# Nanobody variants against a winged helix-turn-helix protein

The target is a winged helix-turn-helix domain-containing protein from Burkholderiales.

Target sequence: MAKKKATTRAAALKQILVQIPGNDSASQRQRALTAMQTLGSVTTFELMRHLDVYDPRPRIFELRHHHGHSIKTVTRVEQTEAGVPHRVGVYLLEVAQ

Starting nanobody, numbered sequentially rather than by an antibody scheme: EVQLVESGGGVVQPGGSLRLSCAASGFSISNADMYWYRQAAGIERELIARIEDDGDIDYVDSVKGRFTISRDNSENTMYLQMNSLRAEDTGLYYCAAEEFIEGSTDGEGYWGQGTLVTVSS

In silico complex, binder last:
């Protein structure tokens, strides 16, 4: 079934979930890795909300320190609808150079 | 040299208790996220509990209410108190750490060798 507007970031993340289903830790790690590879970055909220990665921090630890991926964590400040600043964790896959 | 050394594993009957220790050397656990993982035969190791550098604690649902993670920064040691043990808790228990280095958001990761817990009658 084709989506009417599959150009949003949320829609692209949802397509990753469709392509890589499953609730085991390996599936969750693969979805997180794929999101970083294809979209440049992924936030903790995107992992939980769109990729069914229920507890992102251990999954990123595993990718870094068991599977050897070079992942940087950056904190961004975003505003809520009420205008309150909010810190959001962002994960980026670094290319060695 | 960084080391994580687990101890306290053993054989215990269902309903029993064990206390695991993870003694760290070569870094301060107050600057690290600390984890307990469990590996049962034939499956990949799974996270069961964590304590973050700021003291925030979380558990997987299967151990909530039965297991308690804690740490003693002065002894540089993390603990896992395991109560109401069940046969499905049998496995190799690993201590793990992610040490945060000054000026970096990327940490060094360390694993212990594991301590065996067997829950059987």
């Amino acid at each position: 079934m084709a989506k009417k507007k599959a150009t949003t970031r949320a829609a692209a993340l949802k397509q990753i979930l469709v392509q890589i289903p499953g609730n085991d830790s390996a599936s969750q790690r693969q979805r997180a890795l794929t999101a970083m590879q294809t979209l440049g970055s992924v936030t903790t909220f995107e992992l939980m909300r769109h990729l069914d990665v229920y507890d992102p921090r251990p999954r990123i630890f595993e990718l870094r320190h068991h599977h050897g991926h070079s992942i940087k964590t950056v904190t961004r400040v975003e505003q809520t609808e009420a205008g309150v600043p909010h810190r959001v964790g962002v994960y980026l896959l670094e290319v060695a150079q | 040299e960084v080391q994580l050394v687990e101890s306290g594993g053993g054989v215990v009957q269902p309903g029993g208790s064990l206390r695991l220790s993870c003694a760290a050397s070569g870094f301060s656990i107050s600057n690290a996220d600390m984890y307990w993982y469990r590996q049962a035969a034939g499956i990949e190791r799974e996270l069961i509990a964590r304590i973050e550098d700021d003291g925030d604690i979380d558990y997987v649902d299967s151990v909530k209410g039965r297991f308690t993670i804690s740490r003693d920064n002065s002894e540089n040691t993390m603990y896992l108190q395991m109560n109401s043990l069940r046969a499905e808790d049998t496995g190799l228990y690993y201590c793990a750490a992610e040490e945060f280095i000054e000026g970096s958001t990327d940490g060094e990761g360390y694993w212990g060798q594991g301590t065996l817990v067997t829950v059987s009658s």

All structures and binding outcomes here are predicted, not measured.

Round 1. The starting nanobody, as first reference, receives A to W at position 96 and E to M at position 98, both in CDR3. Both original residues rest against target F61, and E98 also forms a salt bridge with target R64 and a hydrogen bond with H65. Predicted affinity is greatly reduced. No reliable pose emerges, perhaps because tryptophan crowds the site and methionine cannot replace the polar bonds.

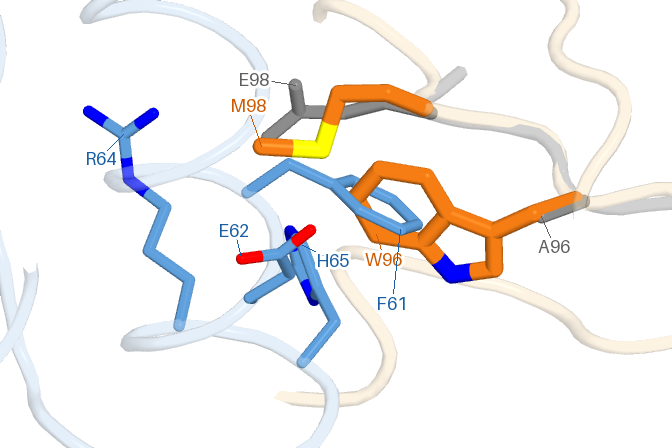
A to W at position 96 and E to M at position 98 on the reference pose (old side chains gray, new orange), with target F61, E62, R64 and H65 (blue). These views use one predicted model apiece and draw its polar contacts as dashes; the description keeps to bonds found in a majority of the models.

Round 2. E to W at position 52, in CDR2, accompanies E to M at position 98. These glutamates pair with target R57 and R64, respectively. In the prediction, the variant looks like a far worse binder than the reference. Its placement is uncertain, and removing acidic partners from both arginines is a plausible cause.

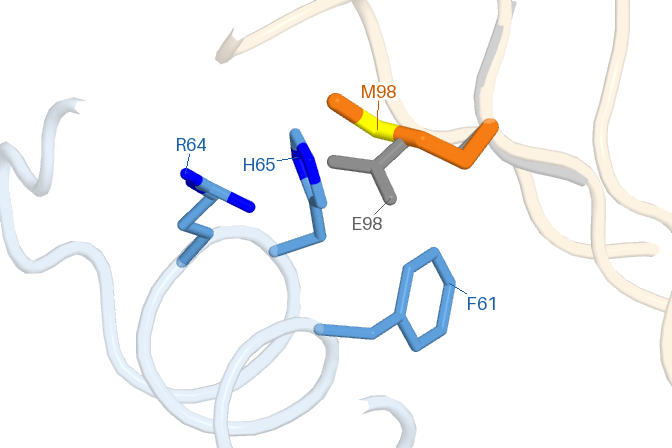
E to M at position 98 on the reference pose, with target F61, R64 and H65.

Round 3. The edits are E to D at position 52 and E to K at position 108. E52 pairs with target R57, while E108 in CDR3 grazes target H65. The modelled binder may well bind more avidly, and it becomes the reference. D52 keeps the salt bridge and also lies against target R57, while K108 remains peripheral. Either snugger packing or reduced negative charge could be responsible.

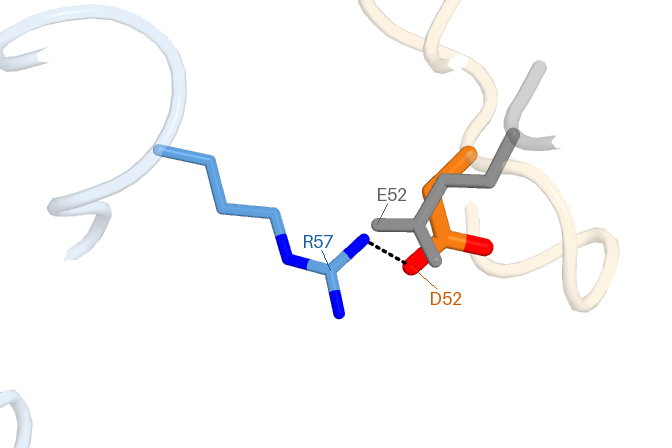
E to D at position 52, with target R57.

Round 4. CDR3 receives A to W at position 97 and T to S at position 105. A97 brushes target F61, while T105 contacts target K72 and shares a backbone hydrogen bond with T73. Computed binding shows a loss relative to the reference. W97 stays marginal, and S105 meets target K72 and E94 without the backbone bond. Contacts appear elsewhere, but binder W111 loses its bond to the target H65 backbone. The missing bonds may outweigh the additions.

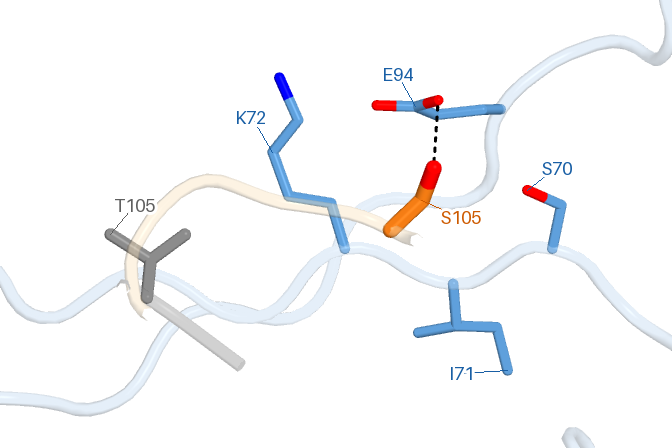
T to S at position 105, reference overlaid on the variant pose, with target K72 and E94.

Round 5. The edits are R to K at position 50 and A to K at position 97. R50 in CDR2 pairs with target D55 near the like-charged R57, and A97 hardly reaches target F61. Predicted affinity falls sharply. There is no dependable pose to interpret, though a long, charged side chain may fit poorly at the base of CDR3.

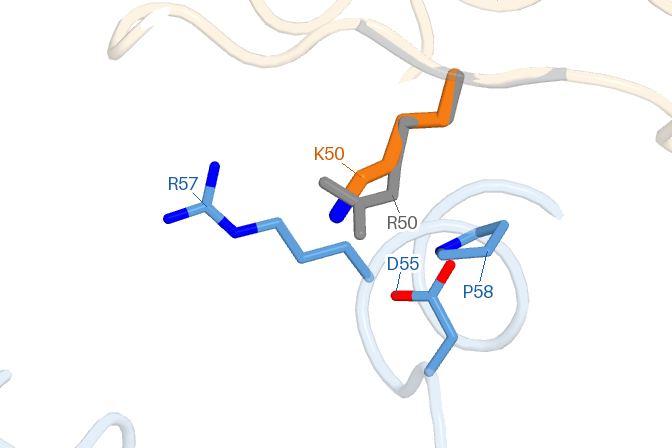
R to K at position 50 on the reference pose, with target D55, R57 and P58.

Round 6. D to E at position 33, in CDR1, joins D to S at position 58, in CDR2. D33 pairs with target R57, and D58 sits near the similarly acidic target D55. The modelled variant looks neither better nor worse than the reference, which is retained. E33 keeps the salt bridge and S58 only skims target D55. Any relief of repulsion may be offset by binder D52 losing its packing against target R57.

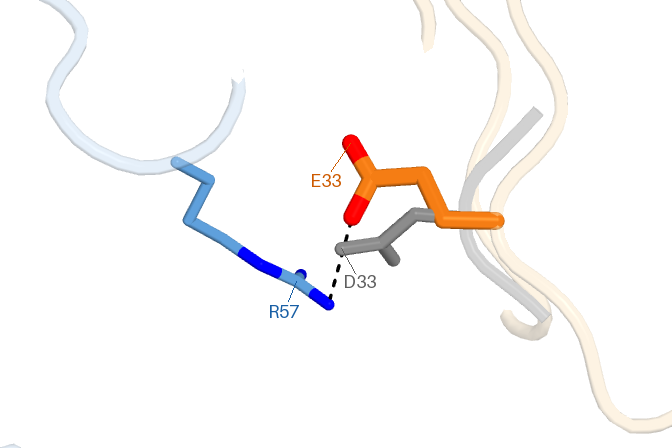
D to E at position 33, with target R57.

Round 7. CDR3 receives T to Y at position 105 and Y to I at position 110. T105 engages target K72 and the T73 backbone, whereas Y110 grazes target F61. The binder is expected to bind less avidly. I110 remains marginal, and Y105 only brushes target I71 and K72, so the lost packing and backbone pairing along this strand probably matter.

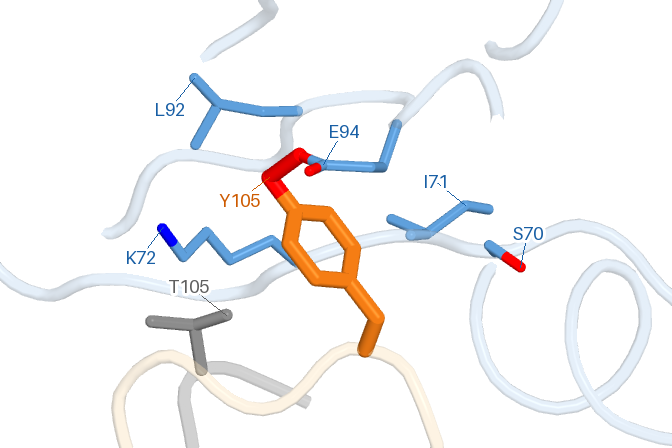
T to Y at position 105, reference overlaid on the variant pose, with target I71 and K72.

Round 8. The edits are R to Y at position 50, the partner of target D55, and A to Y at position 97, at the fringe of target F61. The computed result is a loss in binding. Y50 hydrogen-bonds to target D55 and meets P58, while Y97 adds little. Binder T105, G107 and W111 lose backbone-mediated bonds to the target, suggesting that bulk at position 97 displaces CDR3.

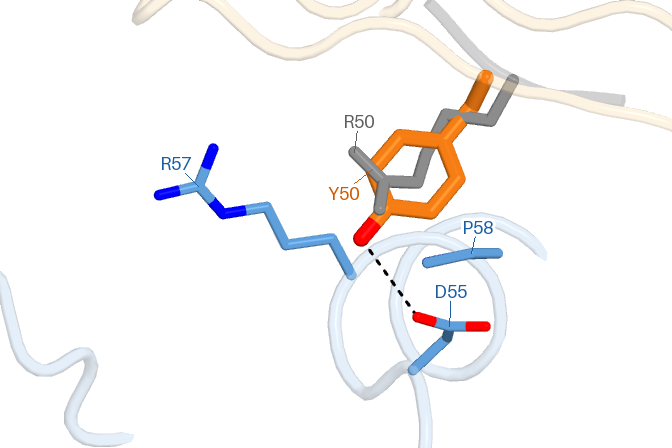
R to Y at position 50, with target D55, R57 and P58.

Round 9. T to V at position 105 comes with G to K at position 107. T105 lies along target K72 and T73, and the G107 backbone bonds to target H65. Predicted affinity is essentially unchanged, and neither edit is kept. V105 preserves the packing and backbone pairing, so the threonine hydroxyl seems dispensable. K107 exchanges the bond to target H65 for contact with R64 and T73, apparently an even trade.

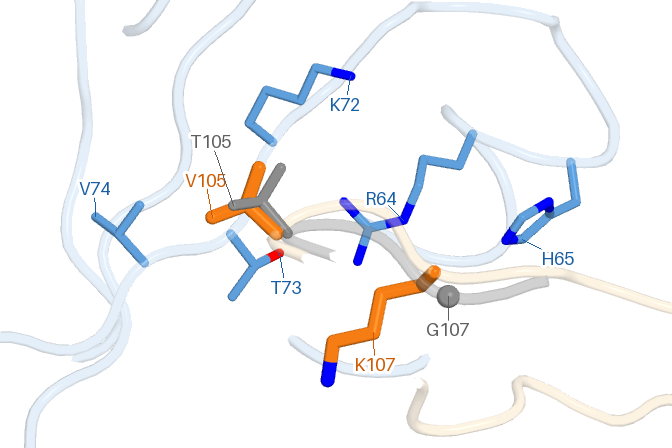
T to V at position 105 and G to K at position 107, with target R64, H65, K72 and T73.

Round 10. CDR2 receives R to F at position 50 and D to F at position 58, replacing an opposite and a like charge beside target D55. The variant looks comparable to the reference in predicted binding and is set aside. F50 rests on target R57 and P58, while F58 finds no lasting partner. Packing and reduced repulsion may compensate for the lost salt bridge.

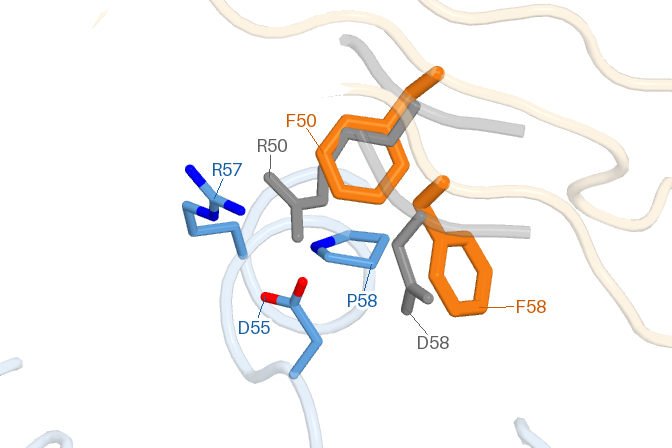
R to F at position 50 and D to F at position 58, with target D55, R57 and P58.

Round 11. The edits are D to L at position 58, near target D55, and Y to R at position 110, in slight contact with target F61. The modelled binder may well bind just as before, and the reference stands. L58 and binder R50 settle against target D55, while R110 stays peripheral. Simply removing the acid at position 58 again seems insufficient.

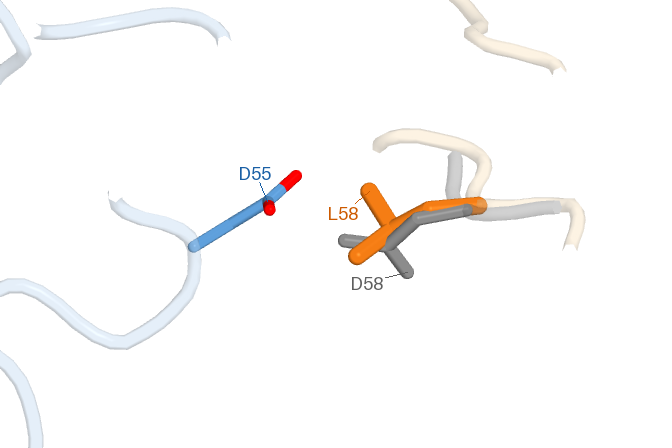
D to L at position 58, with target D55.

Round 12. Y to P at position 35, in CDR1, accompanies G to P at position 107. Y35 covers target P58 and F61, and the G107 backbone bonds to target H65. Computed binding is at parity with the reference, which remains in place. P35 still meets target F61, P107 meets target R64, and binder D106 gains a salt bridge to target K72. Gains and losses may cancel.

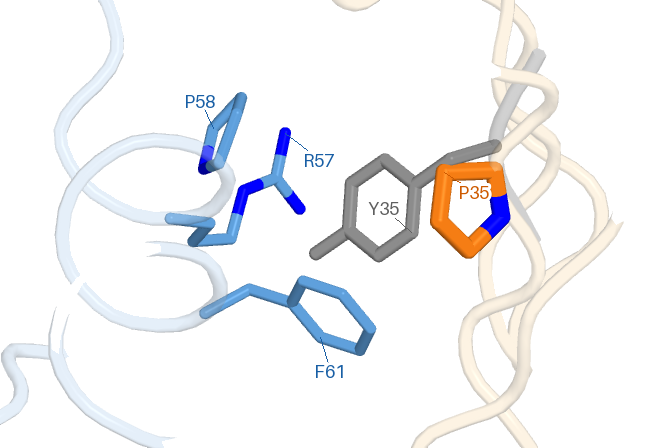
Y to P at position 35, with target R57, P58 and F61.

Round 13. CDR1 receives D to W at position 33 and Y to Q at position 35. D33 pairs with target R57, and Y35 lies over target P58 and F61. Predicted affinity is much lower. The complex cannot be modelled with confidence, possibly because a charge pair and an aromatic contact disappear together.

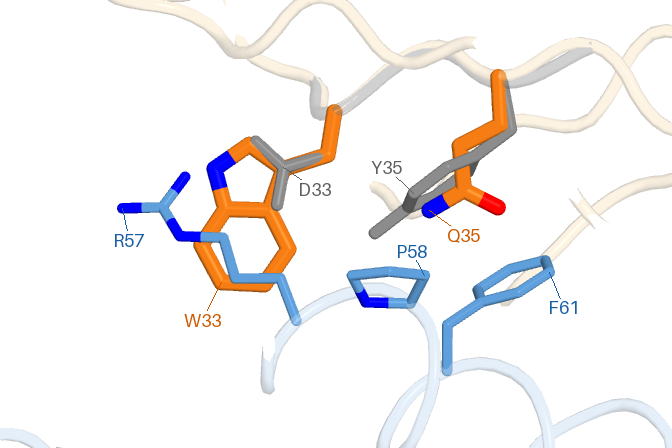
D to W at position 33 and Y to Q at position 35 on the reference pose, with target R57, P58 and F61.

Round 14. The edits are Y to G at position 35 and A to E at position 96. Both original residues contact target F61, and Y35 also reaches target P58. The variant looks like a far weaker binder in the prediction. No trustworthy pose results. Stripping away a ring while adding a charge probably suits this nonpolar patch poorly.

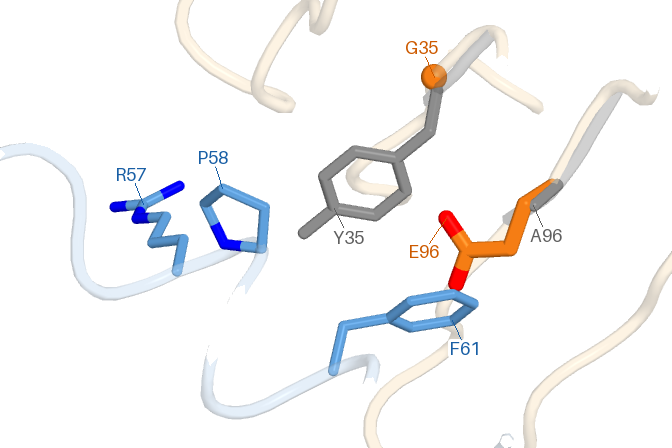
Y to G at position 35 and A to E at position 96 on the reference pose, with target P58 and F61.

Round 15. CDR3 receives D to K at position 106 and G to P at position 107. In the reference, D106 only skims target R64 and I71, and G107 bonds to target H65. The binder is expected to bind more avidly, and both edits carry forward. K106 lies along target I71 and K72, hydrogen-bonds to S70 and forms a salt bridge with E94, while P107 rests on target R64. Lysine's reach and charge plausibly help, although proline may also contribute by stiffening the loop.

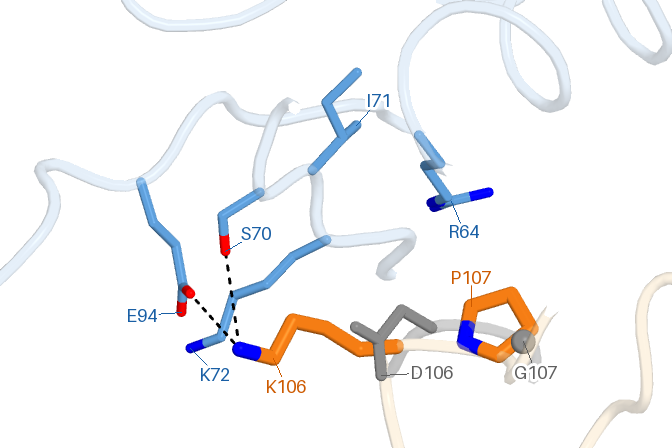
D to K at position 106 and G to P at position 107, with target R64, S70, I71, K72 and E94.

Round 16. The edits are E to R at position 98 and G to Q at position 109. E98 engages target F61, R64 and H65, while G109 grazes target F61 and H65. The computed result is a loss in binding relative to the new reference. The nanobody adopts a different pose, with R98 on target V95 and Q109 on target V95 and A96. Repulsion between R98 and target R64 may disfavor the original arrangement.

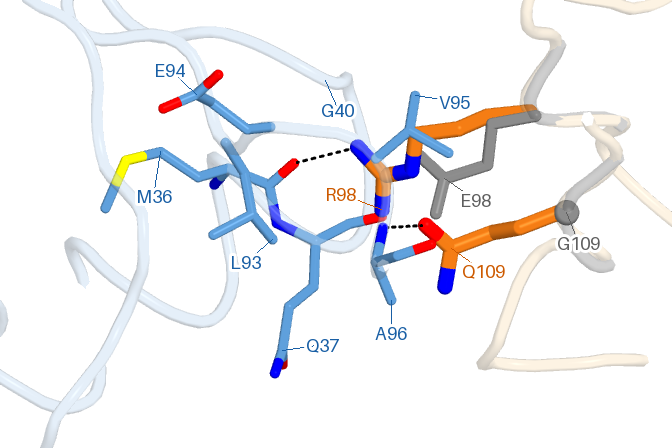
E to R at position 98 and G to Q at position 109, reference overlaid on the variant pose, with target V95 and A96.

Round 17. CDR2 receives D to R at position 52 and D to K at position 58. D52 pairs with target R57, and D58 faces the like charge of target D55. Predicted affinity is improved, making this variant the reference. R52 lies against target R57 despite their shared charge, binder D53 takes over the salt bridge, and K58 contacts target D55. That handover probably makes arginine tolerable, while lysine may complement the target's acid.

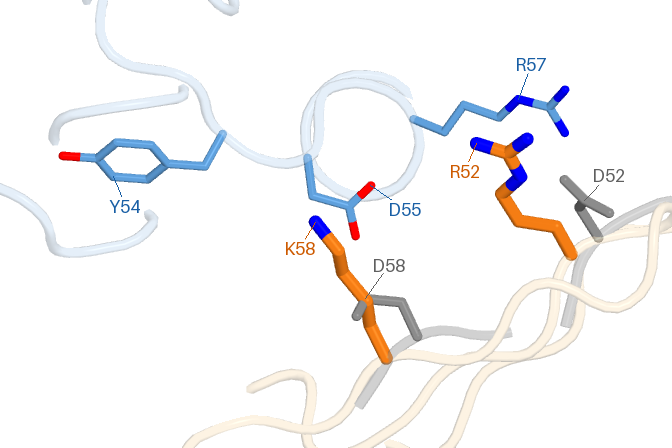
D to R at position 52 and D to K at position 58, with target Y54, D55 and R57.

Round 18. The edits are A to I at position 96, against target F61, and T to W at position 105, along target K72 and T73. The modelled variant looks like a much worse binder than the reference. I96 still touches target F61, and W105 keeps the backbone pairing. However, binder Y37 loses contact with target F61, and binder E98 with target H65, suggesting that isoleucine crowds its neighbors.

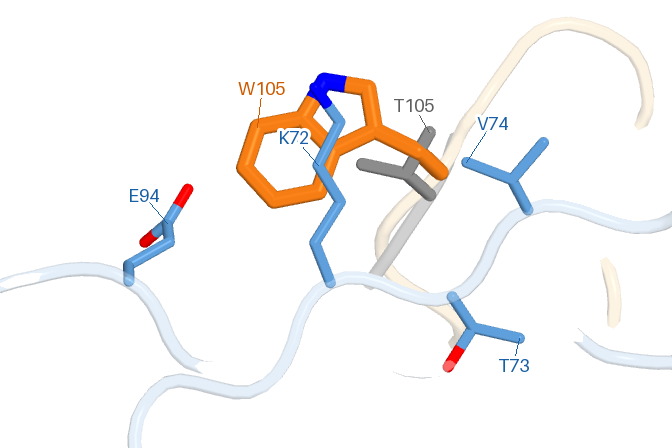
T to W at position 105, with target K72, T73, V74 and E94.

Round 19. T to D at position 105 joins K to L at position 106. T105 contacts target K72 and T73, and K106 engages target S70, I71, K72 and E94. The binder is predicted to bind about as before, and neither edit is adopted. Both new residues meet target K72, and D105 retains the backbone pairing. The contacts do not explain why losing lysine's polar bonds has so little effect.

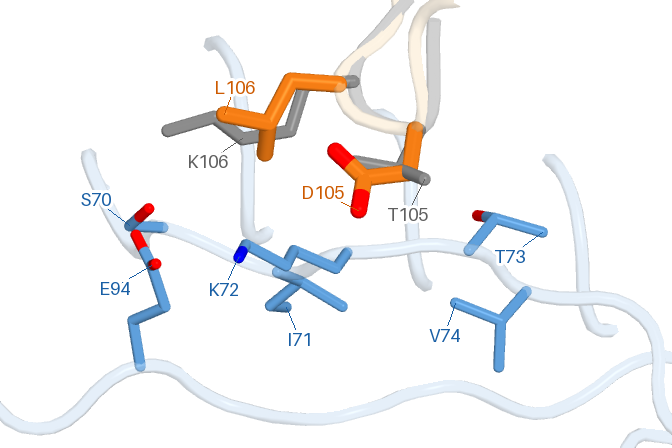
T to D at position 105 and K to L at position 106, with target S70, K72, T73 and E94.

The best design is the round 17 variant, which has a confidently modelled interface and is predicted to bind far better than the start. It differs from the start by carrying R52, K58, K106, P107 and K108.

Final sequence: EVQLVESGGGVVQPGGSLRLSCAASGFSISNADMYWYRQAAGIERELIARIRDDGDIKYVDSVKGRFTISRDNSENTMYLQMNSLRAEDTGLYYCAAEEFIEGSTKPKGYWGQGTLVTVSS

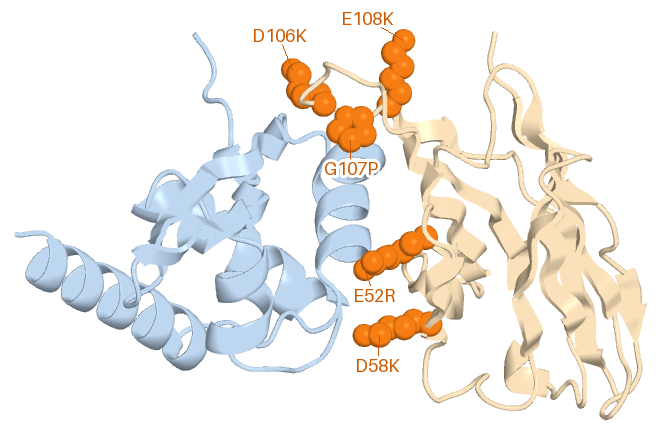
The final complex, with the target pale blue, the binder pale orange and side chains that differ from the start as orange spheres.

The predictions favor a close fit around target P58 and F61, supplied by binder Y35 and A96 with framework residues Y37, L47 and W111. Alanine appears preferable at positions 96 and 97: every larger replacement accompanies weaker predicted binding, although edits always come in pairs and none is isolated. Position 35 seems to need some nonpolar surface, from tyrosine or proline.

Around this patch, the favored design offers acids to the target's arginines: binder E98 to R64, D33 and D53 to R57, and E44 to R29. Every variant lacking E98 ranks lower, whereas position 52 need not be acidic when D53 supplies the bridge. Lysines at binder positions 58 and 106 face target D55 and E94, though uncharged residues are also tolerated at both. Position 50 accepts arginine to pair with target D55 or phenylalanine to pack nearby.

Along the target strand, the predictions favor a binder residue 105 that preserves backbone pairing with target T73, as threonine, valine and aspartate do. That bond alone is insufficient, as the tryptophan variant shows. The main things they disfavor are bulk or added charge at the base of CDR3 and target R57 or R64 left without an acidic partner.